Side-chain replacements in a nanobody against a DUF4250 protein

The target was a DUF4250 domain-containing protein from Bacteroidales, or possibly one domain of it: MLPEIKGEKYMTVLPEDPMILFSFINTKLRDNYVSLDELCDDMHISKADLVAKLGSVGFEYNPQQNKFW

The starting binder was a nanobody: EVQLLESGGGEVQPGGSLRLSCAASGFAVSDYLMSWYRQAPGKQREWVSTIGRNGATKYAESVKGRFTISRDNAKNTLYLQMSSLRAEDTAVYYCAALWVSPDSDDTRTYWGQGTLVTVKP

The two are predicted to dock like this:
């Protein structure tokens, strides 16, 4: 029997505070992942939601530098 | 040297209004992501509001519609206009600035000393 974990991961991973979210994601991109797609796939994060949350305060993903800025 | 100095706190009746200020020196407020936080006695610090470098604003759900974050670049000052104040808004309010390195993954967060807001029961 498979555990019901998909919805819980989406609900519990992302901080509401933009400063904390920015620092967490950029640290992961720097240390563990080569792209935002890889991070979102591995960590089970909705890319659309993440981009929207950081974009709401003006942060945009730069794929050439692999970071939000 | 980066410095942040909050002011404008005080006592107010429920339903009242206050305007907090955070005077910045050592940097331009438009170059940083600027936030307000608050900490009530016995509780953890809580995020209140953020204004991005591009001017976009975001609010915690508990203050949305009642508080307005803004900045005045000429005065190099961040503001929090608070209205419809409630007892649960009683806290020390801190401004914070996030610096992001253009050339590395380095970031820095700077904090003010805080200003006390007391909403009388």
């Amino acid at each position: 029997m498979l555990p019901e974990i998909k919805g819980e991961k989406y609900m519990t991973v992302l901080p509401e505070d933009p400063m904390i979210l920015f620092s967490f994601i950029n640290t992961k991109l720097r240390d563990n992942y080569v792209s935002l797609d890889e991070l979102c796939d591995d960590m089970h994060i909705s890319k659309a939601d993440l981009v929207a949350k950081l974009g709401s305060v003006g942060f945009e993903y730069n794929p050439q530098q692999n970071k939000f800025w | 040297e980066v410095q942040l100095l909050e002011s404008g706190g005080g006592e107010v009746q429920p339903g009242g209004s206050l305007r907090l200020s955070c005077a910045a020196s050592g940097f331009a407020v438009s170059d940083y992501l600027m936030s307000w936080y608050r900490q009530a006695p016995g509780k953890q610090r809580e995020w209140v509001s953020t204004i991005g470098r591009n001017g976009a604003t975001k609010y915690a759900e508990s203050v949305k519609g009642r508080f307005t974050i803004s900045r005045d670049n000429a005065k190099n000052t961040l503001y929090l206009q608070m209205s419809s104040l409630r007892a649960e808004d009683t806290a020390v309010y801190y401004c914070a600035a996030l610096w992001v390195s253009p050339d590395s993954d380095d970031t820095r967060t700077y904090w003010g000393q805080g200003t006390l807001v007391t909403v009388k029961p």

The site combined a helical surface of the target, including P18, M19, F22, R30 and V57, with loop residues such as D17 and F59 and a strand from K67 to W69. The nanobody's framework met the region around target D17, CDR1 and CDR2 lay near target V57 and F59, and CDR3 stretched from target M19 to K67. Numbering is sequential along each chain and follows no antibody scheme.

All structures and effects described here came from computer predictions of the interface, not from measurements. Each trial was compared with the parent sequence, the best design up to that point.

1. The first trial combined V100->Y and P102->Y in CDR3, where valine had rested on target F22 and proline had grazed target K67. Predicted affinity fell. The variant could not be placed reliably, and neither replacement could be blamed alone.

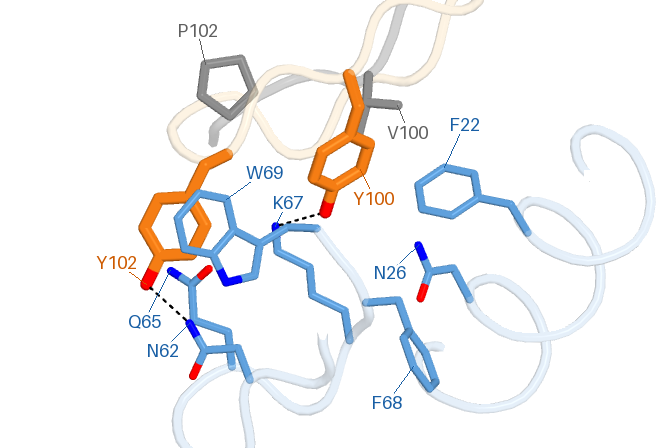
V100->Y and P102->Y near target F22, K67 and W69, with old side chains in gray, new ones in orange and target residues in blue. Throughout, dashed lines are the polar contacts of just the one model drawn; some don't hold up in repeat predictions, and the text doesn't count them.

2. T50->N changed a CDR2 threonine that lay against target P18. The binder was expected to bind less tightly. No dependable structure emerged, but asparagine lacks threonine's methyl group, which may have suited the nonpolar proline ring.

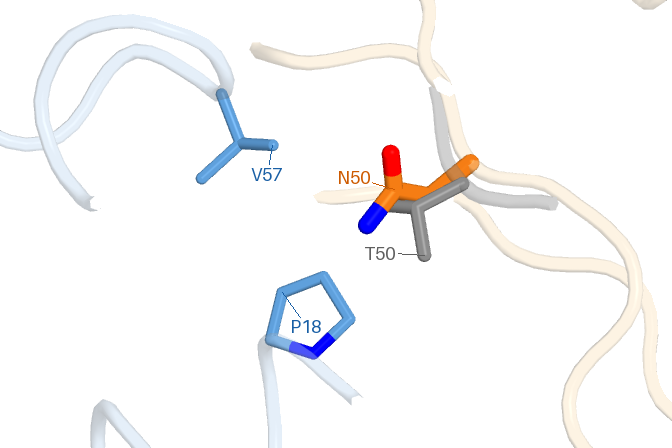
T50->N beside target P18 and V57.

3. T50->D altered the same contact with target P18, while D105->S changed a CDR3 residue touching target R30. The predicted result was that binding deteriorated sharply. The binding geometry was uncertain. A new negative charge near target D17 and the loss of one beside target R30 were both possible causes.

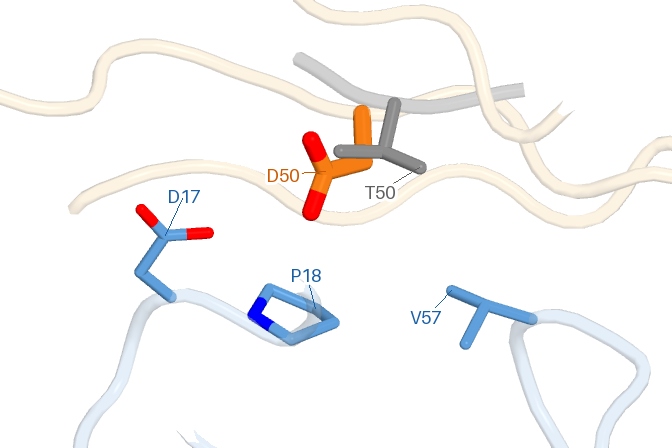
T50->D beside target D17, P18 and V57.

4. T50->F put an aromatic ring in place of the threonine against target P18. Computed affinity fell steeply, and no trustworthy arrangement was found. Since both polar and bulky replacements had fared poorly, this position probably called for threonine's compact shape.

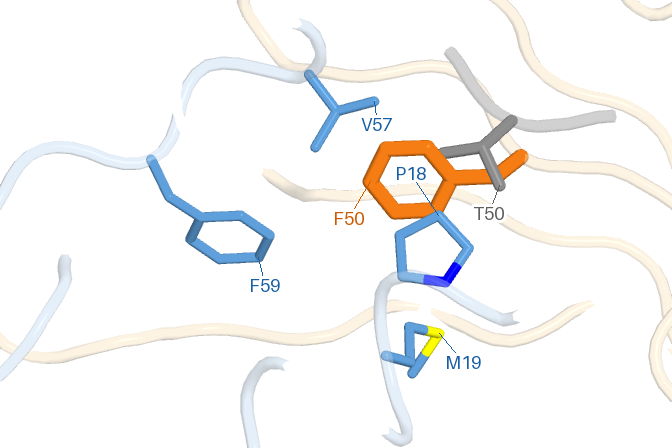
T50->F with target P18, M19, V57 and F59.

5. N54->F and V100->I changed a CDR2 asparagine lying on target V57 and G58 and the valine on target F22. The binder was expected to bind far less tightly. Both side chains grew, so crowding was conceivable, but there was no reliable structure to show it.

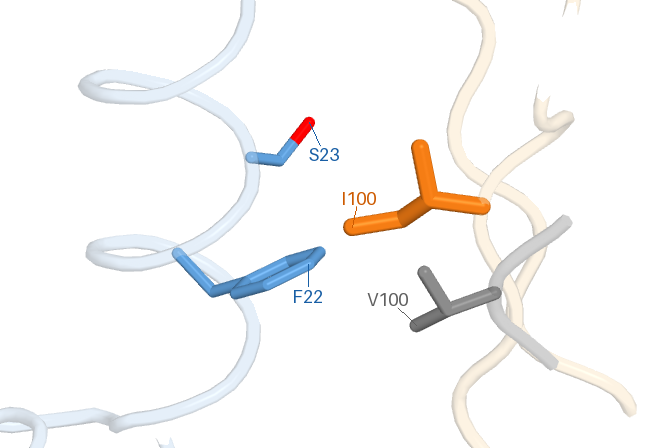
V100->I near target F22 and S23, with the variant overlaid on the earlier design's pose.

6. P102->K replaced the CDR3 proline that grazed target K67. In the prediction, binding improved, and K102 entered the parent sequence. Its backbone hydrogen-bonded to target Q65 and K67, and it leaned on target W69, which also gained a hydrogen bond from the backbone of binder V100. Removing proline frees a backbone NH and may have let the loop settle along the target strand, though lysine's own side chain probably mattered too.

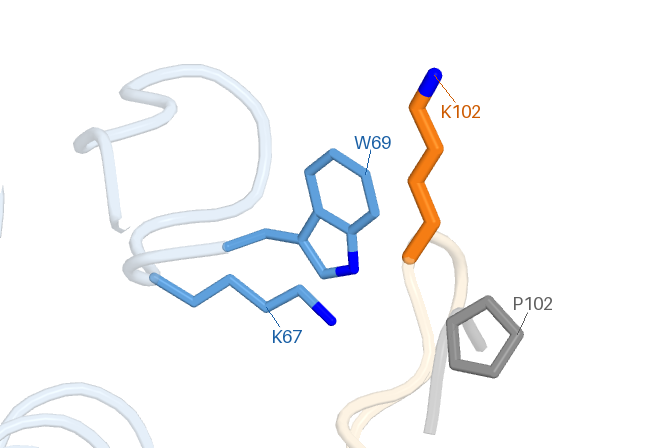
P102->K beside target K67 and W69.

7. Y32->L in CDR1 came with T109->I in CDR3, and neither old residue had touched the target consistently. Predicted affinity rose, and both replacements were carried forward. L32 still made no lasting contact, whereas I109 reached target M19. Binder S35 and Y37 lost touch with that methionine, and binder R53 lost a backbone hydrogen bond to target V57. The hydrophobic pairing of isoleucine and methionine was a plausible benefit, but neither replacement was tested alone.

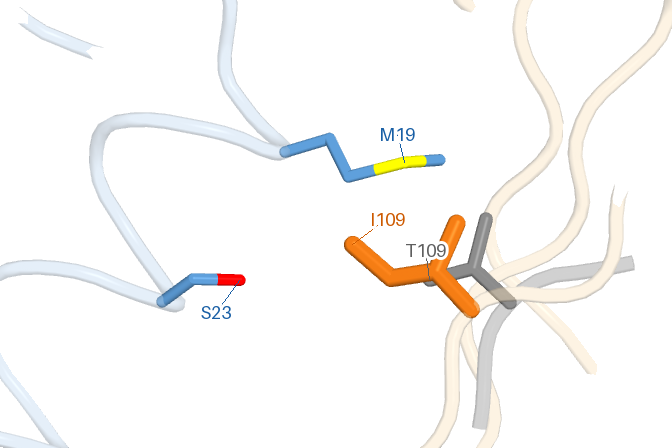
T109->I beside target M19 and S23.

8. K58->H replaced a CDR2 lysine that hydrogen-bonded to target S56 and touched target V57. The binder was expected to bind less tightly. Histidine kept both contacts and added a bond to the backbone of target S56, and binder L33, R53 and N54 also gained contacts. Binder I109, however, left target M19. That loss may have outweighed the gains, though the contacts gave no clear explanation.

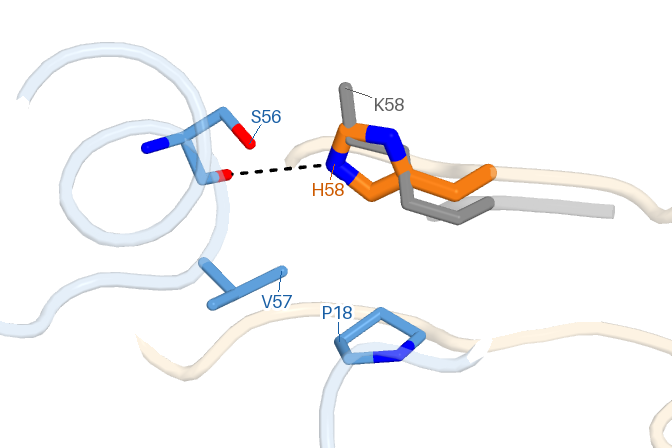
K58->H with target P18, S56 and V57.

9. R53->M was paired with A96->L. The CDR2 arginine had bonded to the backbone of target G58 and lain against target F59, while the CDR3 alanine had touched target M19. Modelled binding deteriorated greatly, leaving no convincing placement. Either the loss of arginine's polar tip or extra bulk against target M19 could have been responsible.

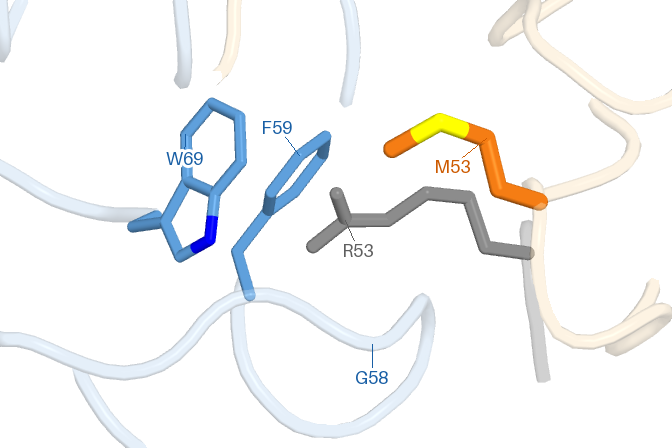
R53->M beside target G58, F59 and W69.

10. S101->Q changed a CDR3 serine whose backbone hydrogen-bonded to target K67. Computed affinity fell. Glutamine lost that bond and only brushed target K67 and W69, suggesting that a longer side chain kept the loop from lying close to the strand.

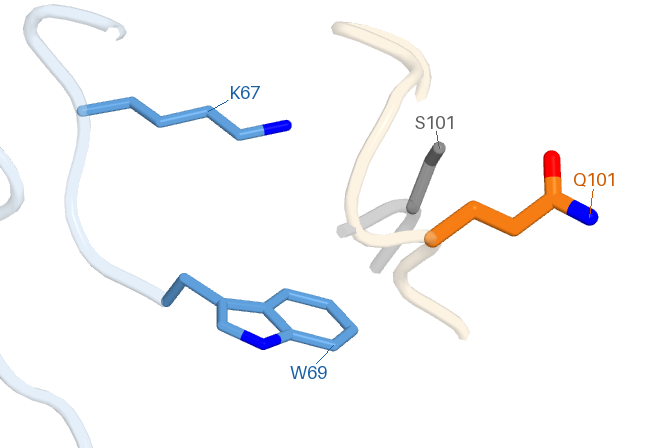
S101->Q beside target K67 and W69.

11. S101->L put a hydrophobic residue at the same contact with target K67. The binder was expected to bind much less tightly. Its contacts could not be established, but a second setback with a larger residue pointed to a need for something small.

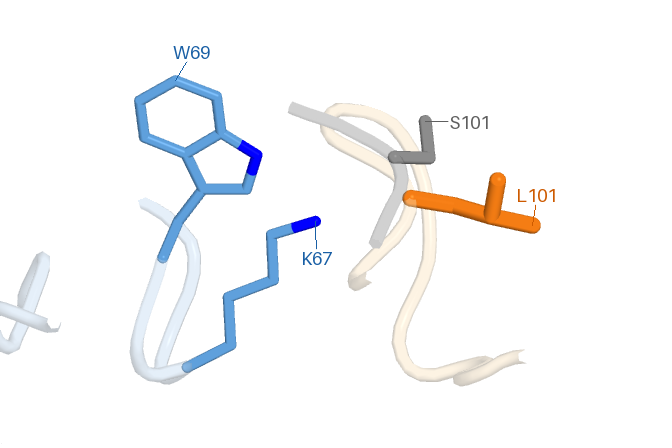
S101->L near target K67 and W69, with the variant overlaid on the earlier design's pose.

12. R53->V and S101->Y changed the arginine at target G58 and F59 and the serine at target K67. Here predicted binding deteriorated severely, and the complex was not modelled with confidence. Valine lacks arginine's reach and tyrosine is far larger than serine, so either might have done the damage.

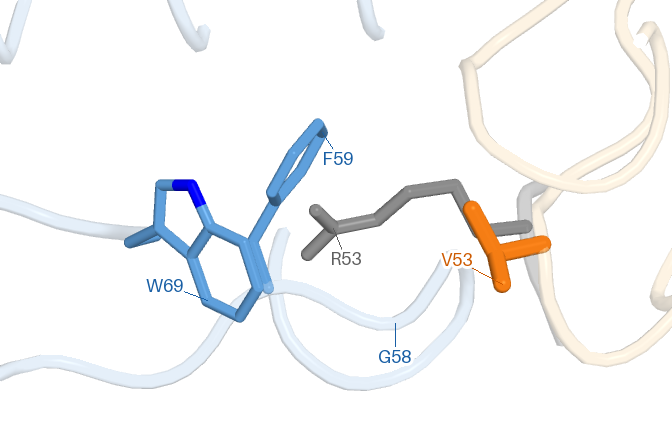
R53->V near target G58, F59 and W69, with the variant overlaid on the earlier design's pose.

13. T107->W replaced a CDR3 threonine that only skimmed target F22. Predicted affinity rose, and W107 joined the parent sequence. Tryptophan spread across target F22, S23, N26 and T27, while binder V100 gained contact with target F59. The broad ring probably covered helical surface that threonine was too small to reach.

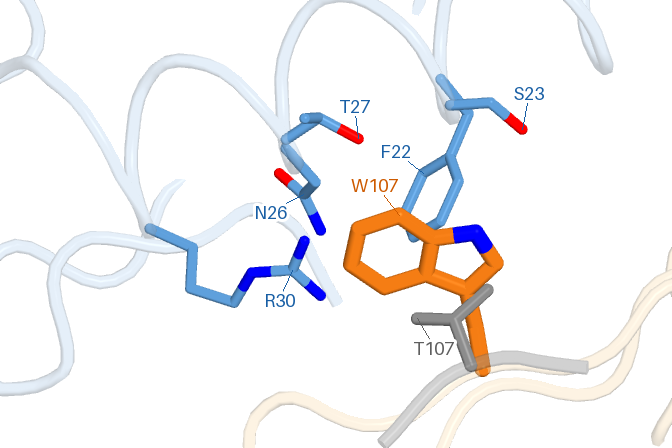
T107->W with target F22, S23, N26, T27 and R30.

14. N54->I replaced the asparagine on target V57 and G58, which by now also bonded to the backbone of target S56. The binder was expected to bind far less tightly. Isoleucine made no lasting contact, and binder V100 lost its backbone bond to target W69. Asparagine's amide likely anchored CDR2 in a way that a nonpolar side chain could not.

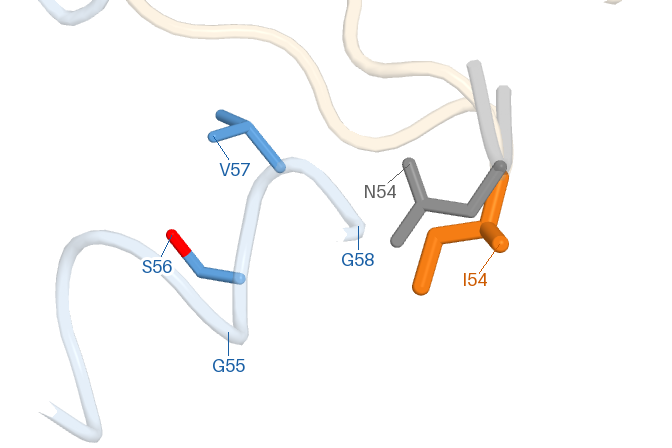
N54->I beside target G55, S56, V57 and G58.

15. V100->L changed a valine that sat among target F22, F59 and W69 and bonded to the last through its backbone. Binding deteriorated in the prediction. Leucine still touched target F22 and W69 but lost target F59 and the hydrogen bond, and binder S101 and K102 lost their bonds to target K67. The longer side chain may have nudged the loop off the strand.

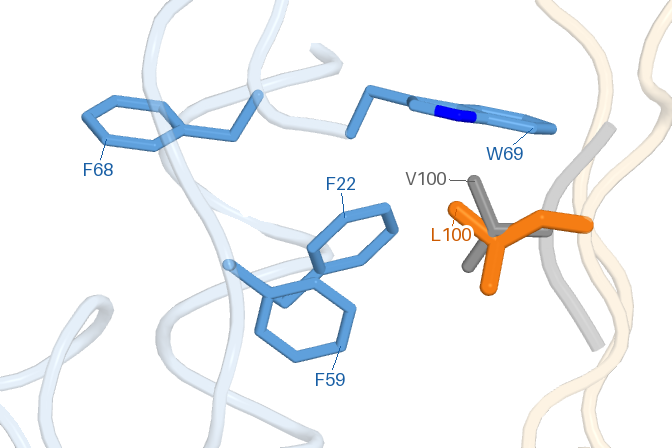
V100->L with target F22, F59, F68 and W69.

16. R53->L replaced the arginine that bonded to the backbone of target G58 and now touched target F59 and W69. Computed affinity fell sharply. Leucine lay against target G58 and F59 and made a backbone-to-backbone bond with target V57. It lacked arginine's hydrogen bond and its contact with target W69, and binder V100 lost its own bond to that tryptophan. Arginine's length and polar tip both appeared to matter.

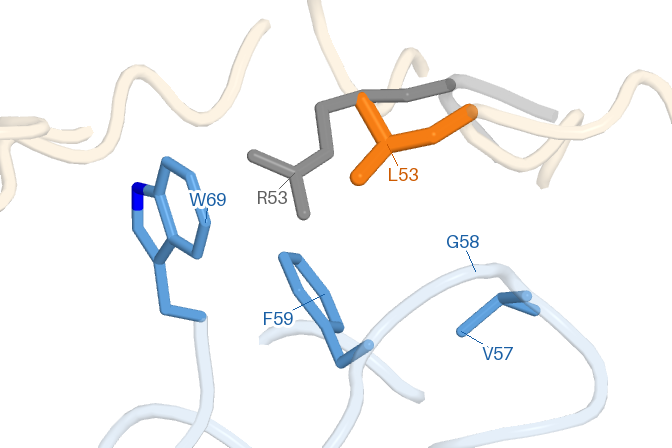
R53->L beside target V57, G58, F59 and W69.

17. K102->D reversed the charge of the residue that leaned on target W69 and bonded through its backbone to target K67. The binder was expected to bind much less tightly. Aspartate still touched target W69, but the backbone bonds from binder positions 100 and 102 disappeared. Simply lacking proline was therefore not enough, and lysine's long, positive side chain probably suited the aromatic ring better than a short, negative one.

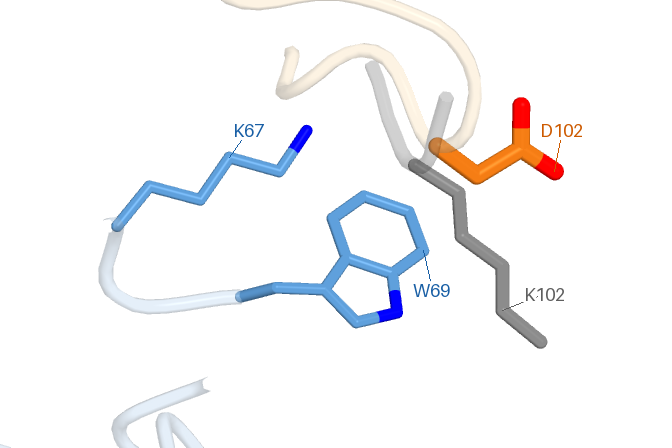
K102->D beside target K67 and W69.

18. W107->L and I109->T changed the tryptophan covering target F22, S23, N26 and T27 and the isoleucine on target M19. Predicted binding deteriorated greatly. L107 reached only target S23, T109 scarcely met target M19, and binder L98 lost target F59. New contacts from binder L33, R53 and K102 did not compensate. Reduced coverage of the helix was the likely cause, though each replacement's share was unknown.

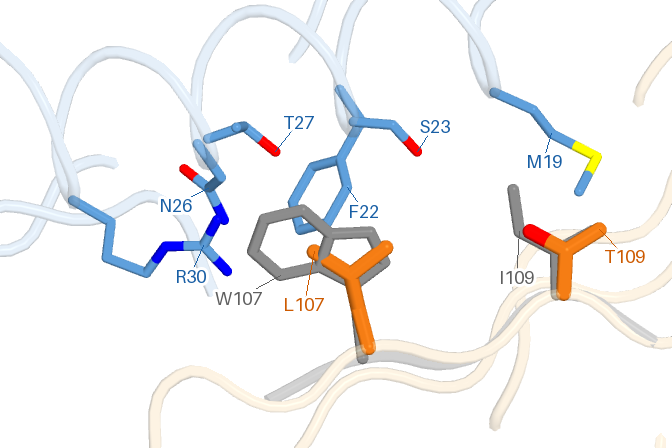
W107->L and I109->T with target M19, F22, S23, N26 and T27.

The best design carried Y32->L, P102->K, T107->W and T109->I. Its interface was modelled with confidence, and it was predicted to bind far better than the starting nanobody.

Its sequence was: EVQLLESGGGEVQPGGSLRLSCAASGFAVSDLLMSWYRQAPGKQREWVSTIGRNGATKYAESVKGRFTISRDNAKNTLYLQMSSLRAEDTAVYYCAALWVSKDSDDWRIYWGQGTLVTVKP

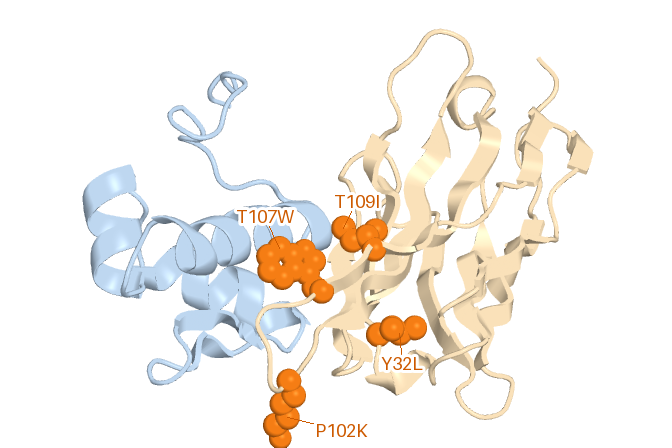
The whole final complex, with the target in pale blue, the binder in pale orange and side chains that differ from the start as orange spheres.

Against this target, the predictions favored a CDR3 that engaged both the strand and the helix. Along target K67 to W69, backbone hydrogen bonds were best supported by a compact valine at binder position 100, a small serine at 101 and a long, positive lysine at 102. On the helix, they favored a broad aromatic ring at binder position 107 and possibly a hydrophobic residue at 109 against target M19, although I109 was introduced only alongside L32.

In CDR2, the predictions favored threonine at 50 against target P18, with the hydrogen-bonding side chains of binder R53, N54 and K58 facing target S56 to F59. They argued against nonpolar replacements at binder positions 53 and 54, histidine at 58, extra bulk at 50, 100 or 101, and aspartate at 102.